Substitutions in a nanobody against a carrier domain-containing protein

The target is a carrier domain-containing protein from Chloroflexota.

Target sequence: MTEIENKIRKFLSENFILSEQADQLSPSDSFLEKGIIDSTGILELVFFVEDQFNVQIDTAEVLPENFDSIQNLSAYIRRKQGAG

Starting nanobody, numbered sequentially rather than by an antibody scheme: EVQLVESGGGLVEAGGSLRLSCVASGLTLSEASLAWFRQVPGQEREFVSHIVSFGTTTYYADSVKGRFTISRDNAKNAMYLQMNELKPDDTAVYYCAASKRVSSRFDDPSKYDFWGQGTQVTVSS

Computed backbone of the complex, before any changes:
Amino acid sequence: MTEIENKIRKFLSENFILSEQADQLSPSDSFLEKGIIDSTGILELVFFVEDQFNVQIDTAEVLPENFDSIQNLSAYIRRKQGAG
Amino acid sequence: EVQLVESGGGLVEAGGSLRLSCVASGLTLSEASLAWFRQVPGQEREFVSHIVSFGTTTYYADSVKGRFTISRDNAKNAMYLQMNELKPDDTAVYYCAASKRVSSRFDDPSKYDFWGQGTQVTVSS
């Protein structure tokens, strides 16, 4: 649970924002509305999830309710890993 | 019952342009990862270009960068490949391909489940 969030925050700090900004994000903060990640950056996030968590991602699942916050992305990853 | 149909191929002189179209039925292209591949007889299919459903990010093989442009028209459920500054080495059968999955290995033909029948492009000197 917190391990997935920590990996997401690390990825954000390595690719998009400063570590201090990544640590300060609320789990519910929108990546797009906060301007942290644009639509091209969402693709980088999708590739990160595929590689880091060894999950197959359907294009139809690349939606804000799955990808646009730490909270939504963590829940999506758990679901794809079968931890449901 | 998914069908992808390419069109727009033909004979063109070197330096010329062609625009390929791929129209889908049974699949919503705005929800798919899309690619163009090409094949010369006796060779494996070669990656040309890729566009994902959830953005405008595009990828190109080095041999076509700056000359080819992939695009999508969601209203027409179609994908296009604008080919400019064509060279004899671009002669091939061009295939559109689609997948319902996202993959970082988008240049691998095995990652695509749906294929068109192909359209011939012949570039003469």

All the structures and effects on binding described here are computed predictions, not laboratory measurements.

Design 1 puts p.Glu31Tyr/p.Arg101Met into the binder's CDR1 and CDR3. The starting nanobody has no reliable placement on the target, so we cannot say what either old residue touches. Predicted affinity falls. The variant's placement is also uncertain, leaving no contacts to explain why, and the start remains the running best.

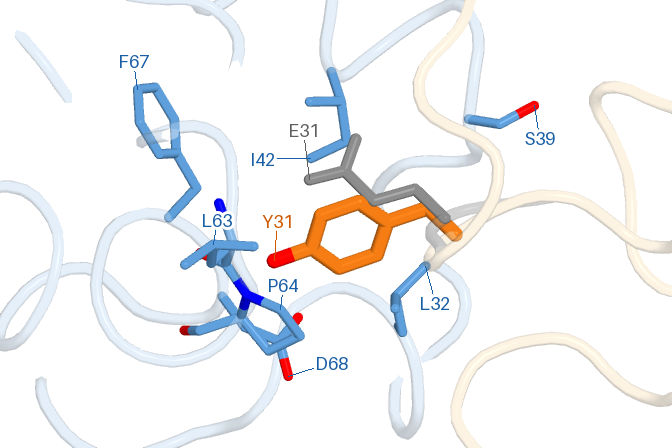
Here p.Glu31Tyr appears near target Leu32, Ile42 and Phe67, with the old binder laid onto the new pose, the old side chain gray, the new one orange and target residues blue. Here and below, any dashes link polar atoms that lie close in one sampled model; the description keeps to bonds found in a majority of the models.

Design 2, p.Ser104Tyr, puts a large aromatic ring in place of a CDR3 serine whose partners are unknown. It is predicted to bind more weakly. Without a trustworthy pose, we cannot tell whether bulk is the cause.

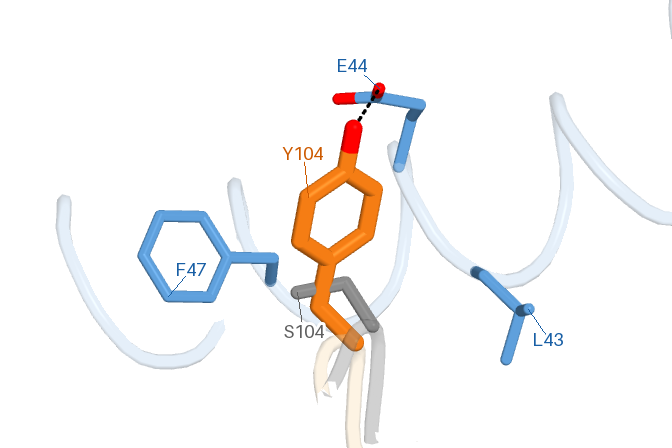
The binder's p.Ser104Tyr is shown with target Leu43, Glu44 and Phe47, the old binder overlaid on the new pose.

Design 3 moves next door with p.Ser103Lys, giving a long, positively charged side chain to another position with no established contacts. This is expected to hurt. The complex stays unresolved, and so does the reason.

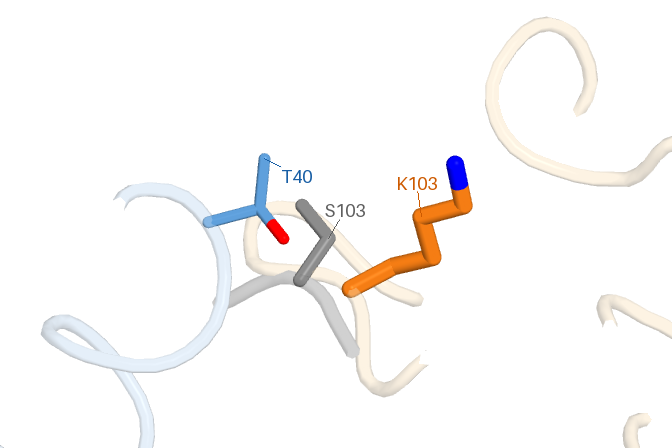
Target Thr40 is drawn beside p.Ser103Lys, with the old binder superimposed on the new pose.

Design 4, p.Thr57Leu, makes CDR2 more hydrophobic at a threonine we cannot place against the target. The substitution is predicted to be harmful, again with no dependable contacts to interpret.

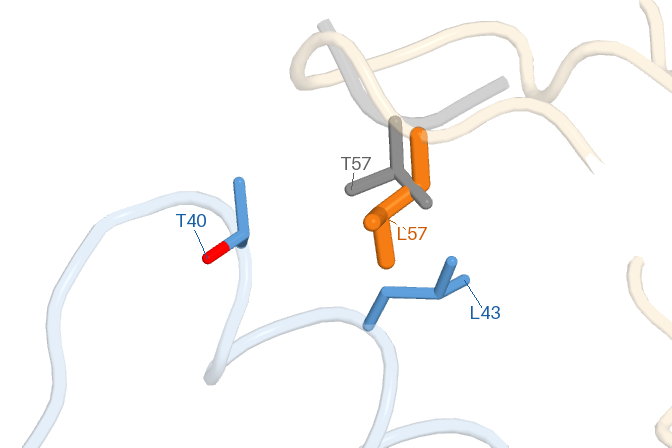
This view shows p.Thr57Leu with target Thr40 and Leu43.

Design 5, p.Ser104Gly, removes the side chain of binder Ser104, whose partners remain undefined. Predicted affinity falls, and the pose is still uncertain. Since serine does better than both a larger and a smaller residue, its size or its hydroxyl may matter.

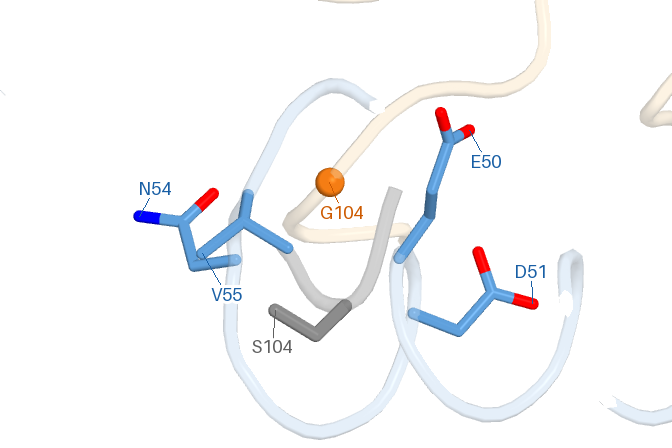
With the old binder laid onto the new pose, p.Ser104Gly appears alongside target Glu50, Asp51, Asn54 and Val55.

Design 6, p.Gly55Thr, adds a small, branched side chain in CDR2, where the glycine has no assignable contacts. It is predicted to bind more tightly and becomes the running best. We now have a credible pose, in which binder Thr55 hydrogen bonds to the backbone of target Ser39 and rests against target Leu43. Threonine's hydroxyl and methyl plausibly suit this mix of polar and greasy surface, and it may also stiffen the loop.

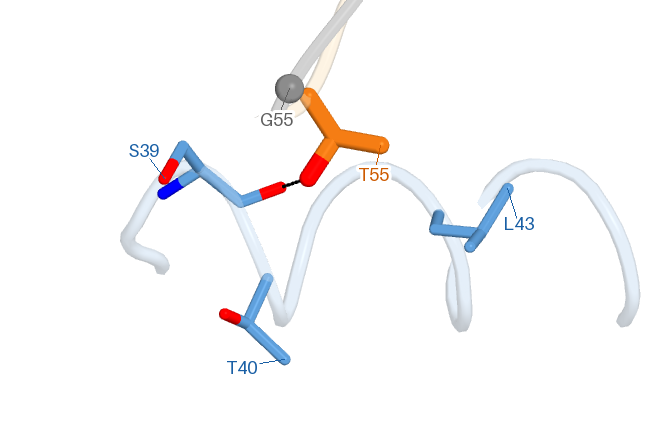
Target Ser39, Thr40 and Leu43 are shown around p.Gly55Thr.

Design 7 adds p.Glu31Asn/p.Arg101Tyr. Binder Glu31 only grazes target Thr59 and Ala60, while binder Arg101 hydrogen bonds to target Gln56 and lies against it and Ile57. Predicted affinity rises, so both substitutions join Thr55 in the running best. Asn31 now sits against target Ala60, and Tyr101 spans target Gln56, Ile57 and Asp58. The ring may cover this stretch better, and removing a negative charge may suit an acidic target, but we cannot divide the credit.

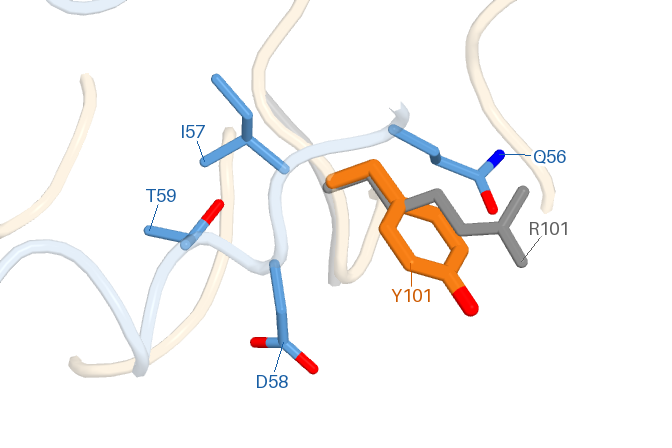
The p.Arg101Tyr substitution is shown with target Gln56, Ile57, Asp58 and Thr59.

Design 8, p.Tyr59Arg, replaces a CDR2 ring that leans on target Leu43. Predicted affinity is about the same, and we keep the tyrosine. The arginine forms a salt bridge with target Glu44, but binder Ser33 loses its hydrogen bond to target Thr59, and binder Thr57 comes away from target Leu43. The gain and the losses may simply cancel.

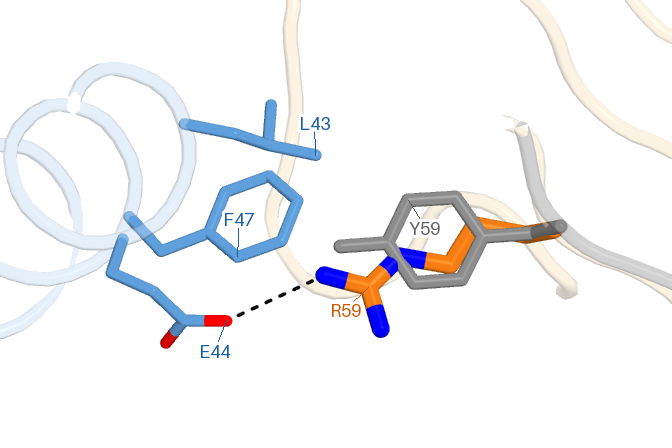
Here we see p.Tyr59Arg beside target Leu43, Glu44 and Phe47.

Design 9 is p.Val102Leu in CDR3. The valine nestles against target Val46, Phe47 and Ile57, and its backbone hydrogen bonds to target Ile57 and Thr59. The substitution is expected to hurt. Leucine keeps the backbone bond to Ile57 and touches Val46 and Thr59, but gives up the other contacts. Binder Val52 gains target Leu43, while binder Ser33 loses target Thr59 and binder Phe54 loses target Val46. The site probably fits valine too closely to take an extra carbon.

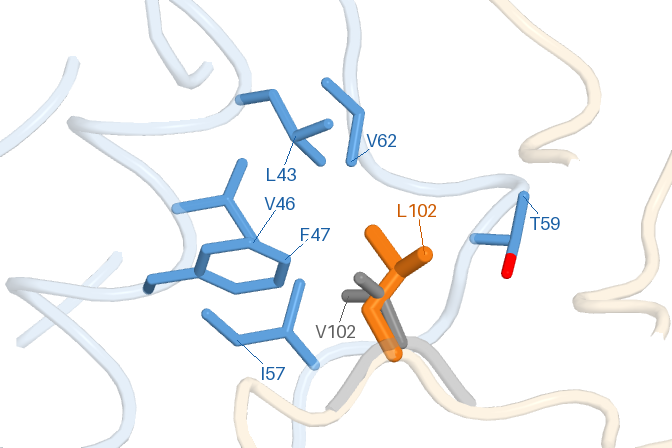
The view of p.Val102Leu includes target Val46, Phe47, Ile57 and Thr59.

Design 10, p.Tyr101Leu, exchanges the ring lying along target Gln56, Ile57 and Asp58 for an aliphatic side chain. It is predicted to be harmless, though no improvement, so Tyr101 stays. Leucine still meets Gln56 and Asp58, suggesting that nonpolar bulk serves here without being aromatic.

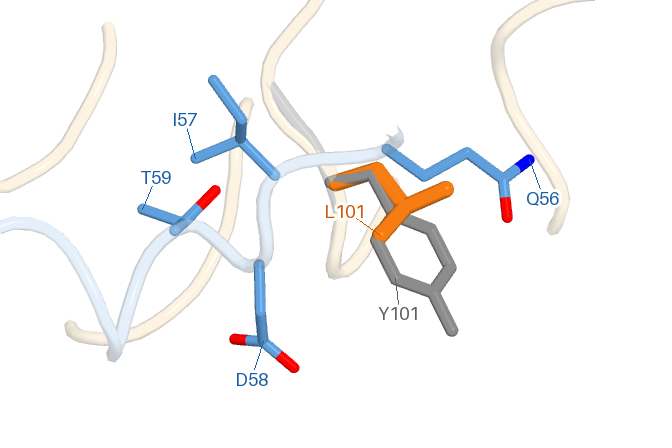
Target Gln56, Ile57, Asp58 and Thr59 accompany p.Tyr101Leu.

Design 11 makes p.Ser53Thr/p.Phe54Val in CDR2. Ser53 just brushes target Thr59, whereas Phe54 presses into target Ile42, Leu43, Val46, Thr59 and Val62. The pair is predicted to bind more weakly. Thr53 finds no lasting partner, and Val54 reaches only Thr59 and Val62. Binder Val52 picks up target Leu43, and binder Val102 shifts its packing from target Ile57 to Thr59. Valine at 54 is probably too short to reach the target's helix, although the threonine may contribute.

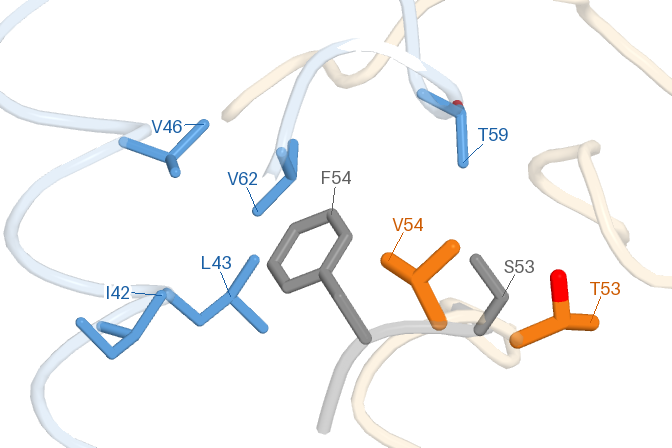
Both parts of p.Ser53Thr/p.Phe54Val appear with target Ile42, Leu43, Val46, Thr59 and Val62.

Design 12, p.Ser33Arg, replaces the CDR1 serine that hydrogen bonds to target Thr59. Predicted affinity falls. The arginine hardly meets Thr59, binder Tyr101 loses target Ile57, and binder Ser103 loses a hydrogen bond to target Glu50. Binder Asn31 and Val102 make new contacts with Thr59, apparently too little to compensate. A long side chain here may unsettle the neighboring CDR3.

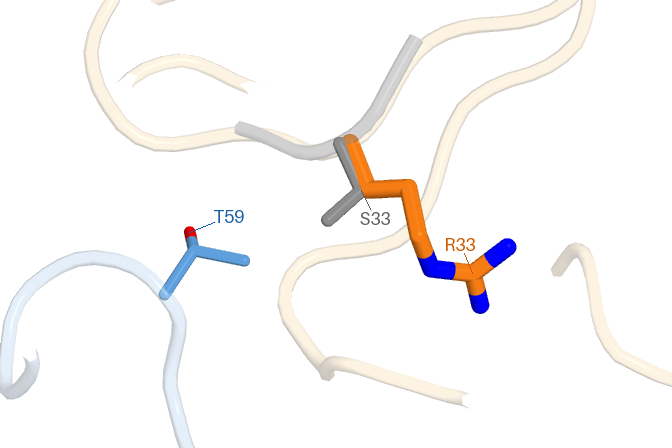
This close-up shows p.Ser33Arg and target Thr59.

Design 13 is p.Val52Ser/p.Ser53Pro, at CDR2 residues that lightly touch target Leu43 and Thr59, respectively. It is predicted to be harmful. Each new residue actually sits more firmly against its partner, and binder Asn31 and Val102 gain contacts with Thr59. However, binder Ser33 loses its hydrogen bond, and binder Phe54 loses target Ile42 and Val46. The pair may reshape the loop at the expense of that ring.

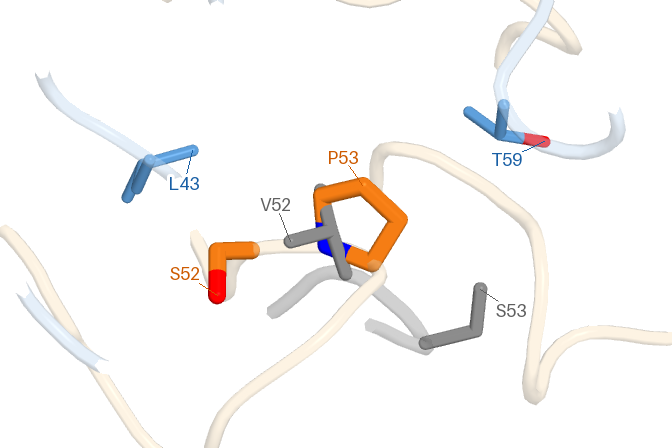
Target Leu43 and Thr59 are drawn with p.Val52Ser/p.Ser53Pro.

Design 14, p.Phe54Met, changes only the ring that bridges the target's helical Ile42, Leu43 and Val46 and its loop residues Thr59 and Val62. The variant is predicted to bind more weakly. Methionine retains just Thr59, and binder Val52 and Val102 rearrange as in design 11. Hydrophobicity alone seems insufficient: this patch appears to need a broad, rigid side chain.

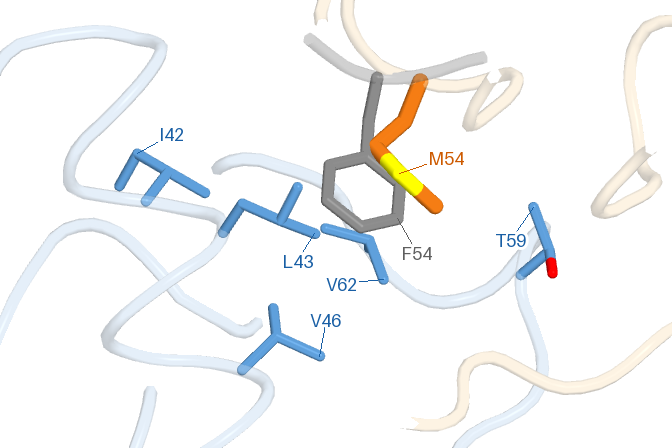
Here p.Phe54Met is seen among target Ile42, Leu43, Val46, Thr59 and Val62.

Design 15 brings p.Lys100Gly/p.Tyr101Arg to CDR3. Lys100 hydrogen bonds through its backbone to target Thr59, and Tyr101 covers target Gln56 through Asp58. Predicted affinity falls. Glycine preserves the backbone bonds, but arginine engages only Gln56, through packing and a hydrogen bond. Reduced coverage would fit the other variants at 101, though losing the lysine or loosening the loop could also be responsible.

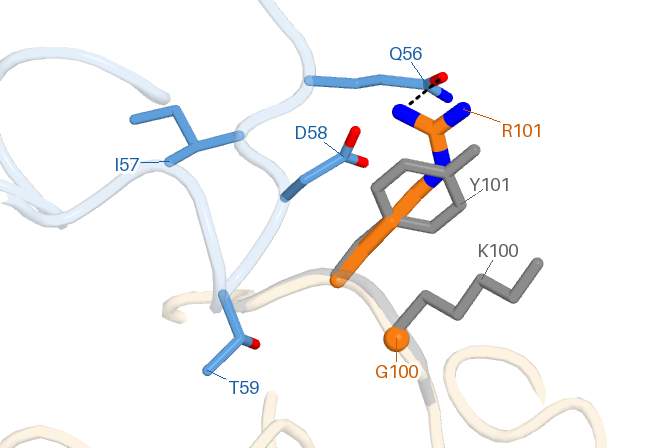
The pair p.Lys100Gly/p.Tyr101Arg is shown beside target Gln56, Ile57, Asp58 and Thr59.

Design 16, p.Phe106Tyr, adds a hydroxyl to a CDR3 ring that rests on target Phe47. Predicted affinity is essentially unchanged, and the running best keeps phenylalanine. Tyrosine makes the same contact, so the shared ring probably does the work.

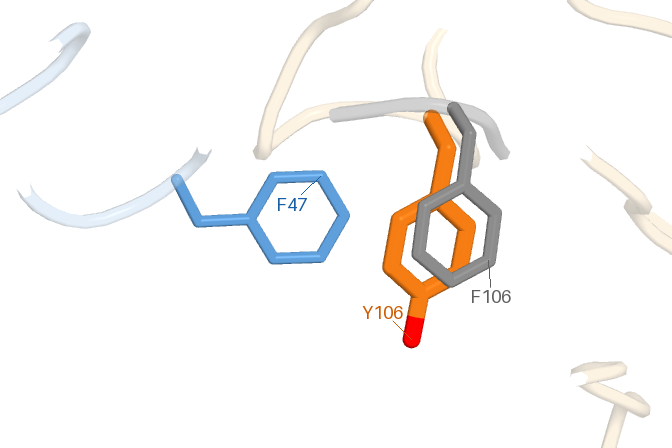
Target Phe47 is shown next to p.Phe106Tyr.

Design 17 combines p.Ala32Arg/p.Phe54Ala. Ala32 in CDR1 skims target Thr59, while Phe54 fills the patch between the target's helix and loop. It is predicted to bind far more weakly, and no reliable pose remains. Removing the ring is a plausible cause, given design 14, but the bulky arginine may add damage of its own.

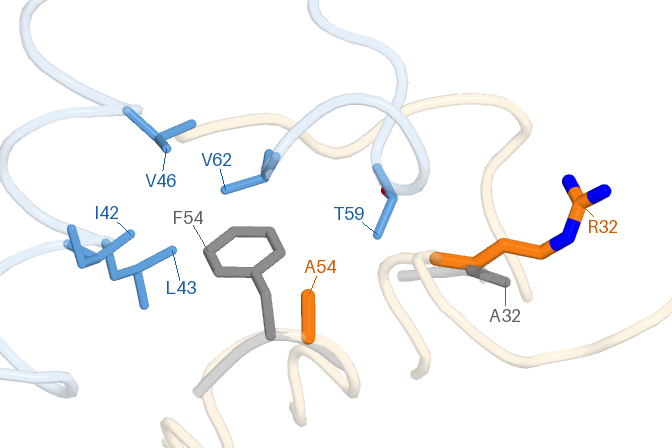
Laid onto the earlier design's pose, p.Ala32Arg/p.Phe54Ala appears with target Ile42, Leu43, Val46, Thr59 and Val62.

Design 18 is p.Asn31Trp/p.Thr55Ser. In the running best, Asn31 lies against target Ala60, and Thr55 makes only glancing contact with target Ser39, Thr40 and Leu43. Predicted affinity falls sharply. The binder can no longer be placed with confidence, so contacts offer no explanation. Tryptophan may be too large, or threonine's methyl may be missed.

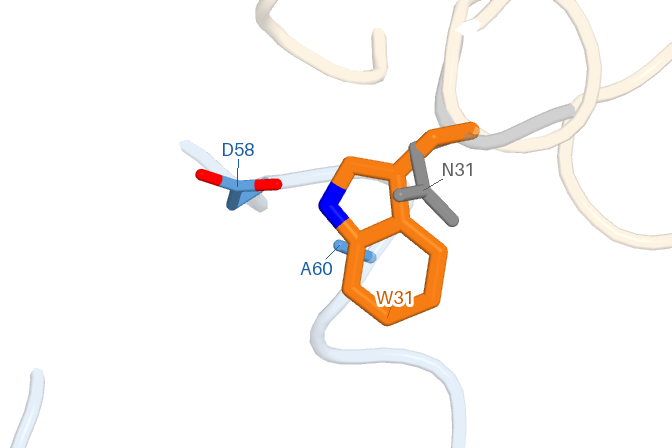
The p.Asn31Trp substitution is shown with target Asp58 and Ala60, the variant overlaid on the earlier design's pose.

Design 19, p.Tyr59Leu, revisits the CDR2 tyrosine that leans on target Leu43. It is expected to help and becomes the running best. Leucine keeps Leu43 and also reaches target Phe47. A branched, nonpolar side chain seems to fit this greasy helix face better than tyrosine or arginine does.

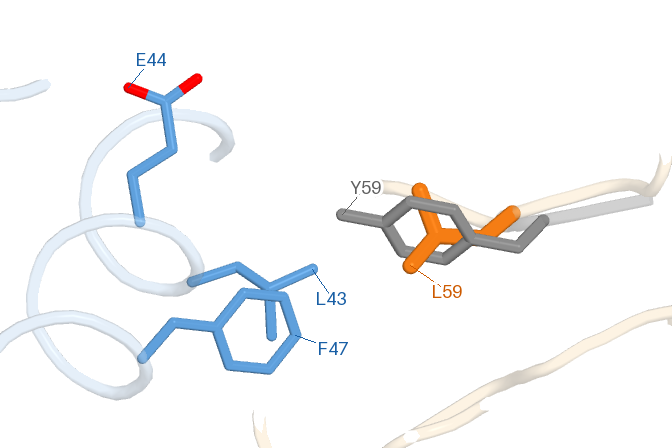
Target Leu43, Glu44 and Phe47 are drawn around p.Tyr59Leu.

The best design overall is design 19, carrying p.Glu31Asn/p.Gly55Thr/p.Tyr59Leu/p.Arg101Tyr. It is predicted to bind far more tightly than the start, with moderate confidence in the modelled interface.

Final sequence: EVQLVESGGGLVEAGGSLRLSCVASGLTLSNASLAWFRQVPGQEREFVSHIVSFTTTTLYADSVKGRFTISRDNAKNAMYLQMNELKPDDTAVYYCAASKYVSSRFDDPSKYDFWGQGTQVTVSS

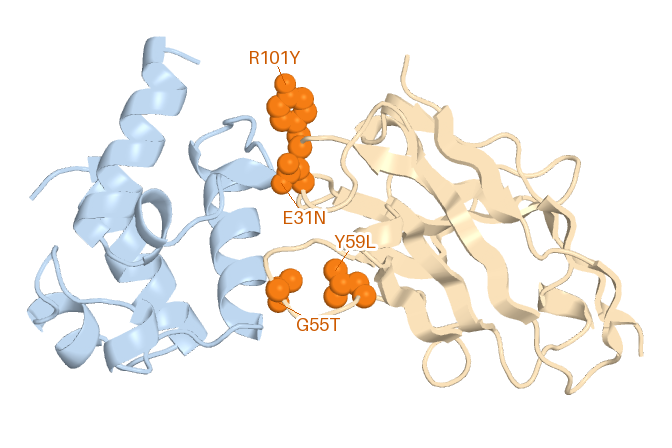
The whole final complex shows the target in pale blue, the binder in pale orange and the side chains that differ from the start as orange spheres.

So what does this target want from a binder? The predictions favor well-fitted hydrophobic cover for its helix face at Ile42, Leu43, Val46 and Phe47. On the binder, that means phenylalanine at 54, a compact valine at 102, leucine at 59 and either phenylalanine or tyrosine at 106. Along the target's loop from Gln56 to Ala60, they favor backbone hydrogen bonds from binder positions 100 and 102, tyrosine or leucine at 101, and modest polar residues such as Asn31 and Ser33. Binder Lys100 also forms a salt bridge with target Asp58.

Small hydroxyl side chains complete the modelled interface: binder Thr55 bonds to the backbone of target Ser39, binder Thr57 to target Thr40, and binder Ser103 and Ser104 to target Glu50. In hindsight, these bonds may explain the early setbacks at 57, 103 and 104.

The predictions argue against replacing the binder's ring at 54, enlarging 102, putting arginine at 33, or trading away the small hydroxyl residues at 57, 103 and 104. They also suggest judging any new contact, even a salt bridge, by what it costs elsewhere in the interface.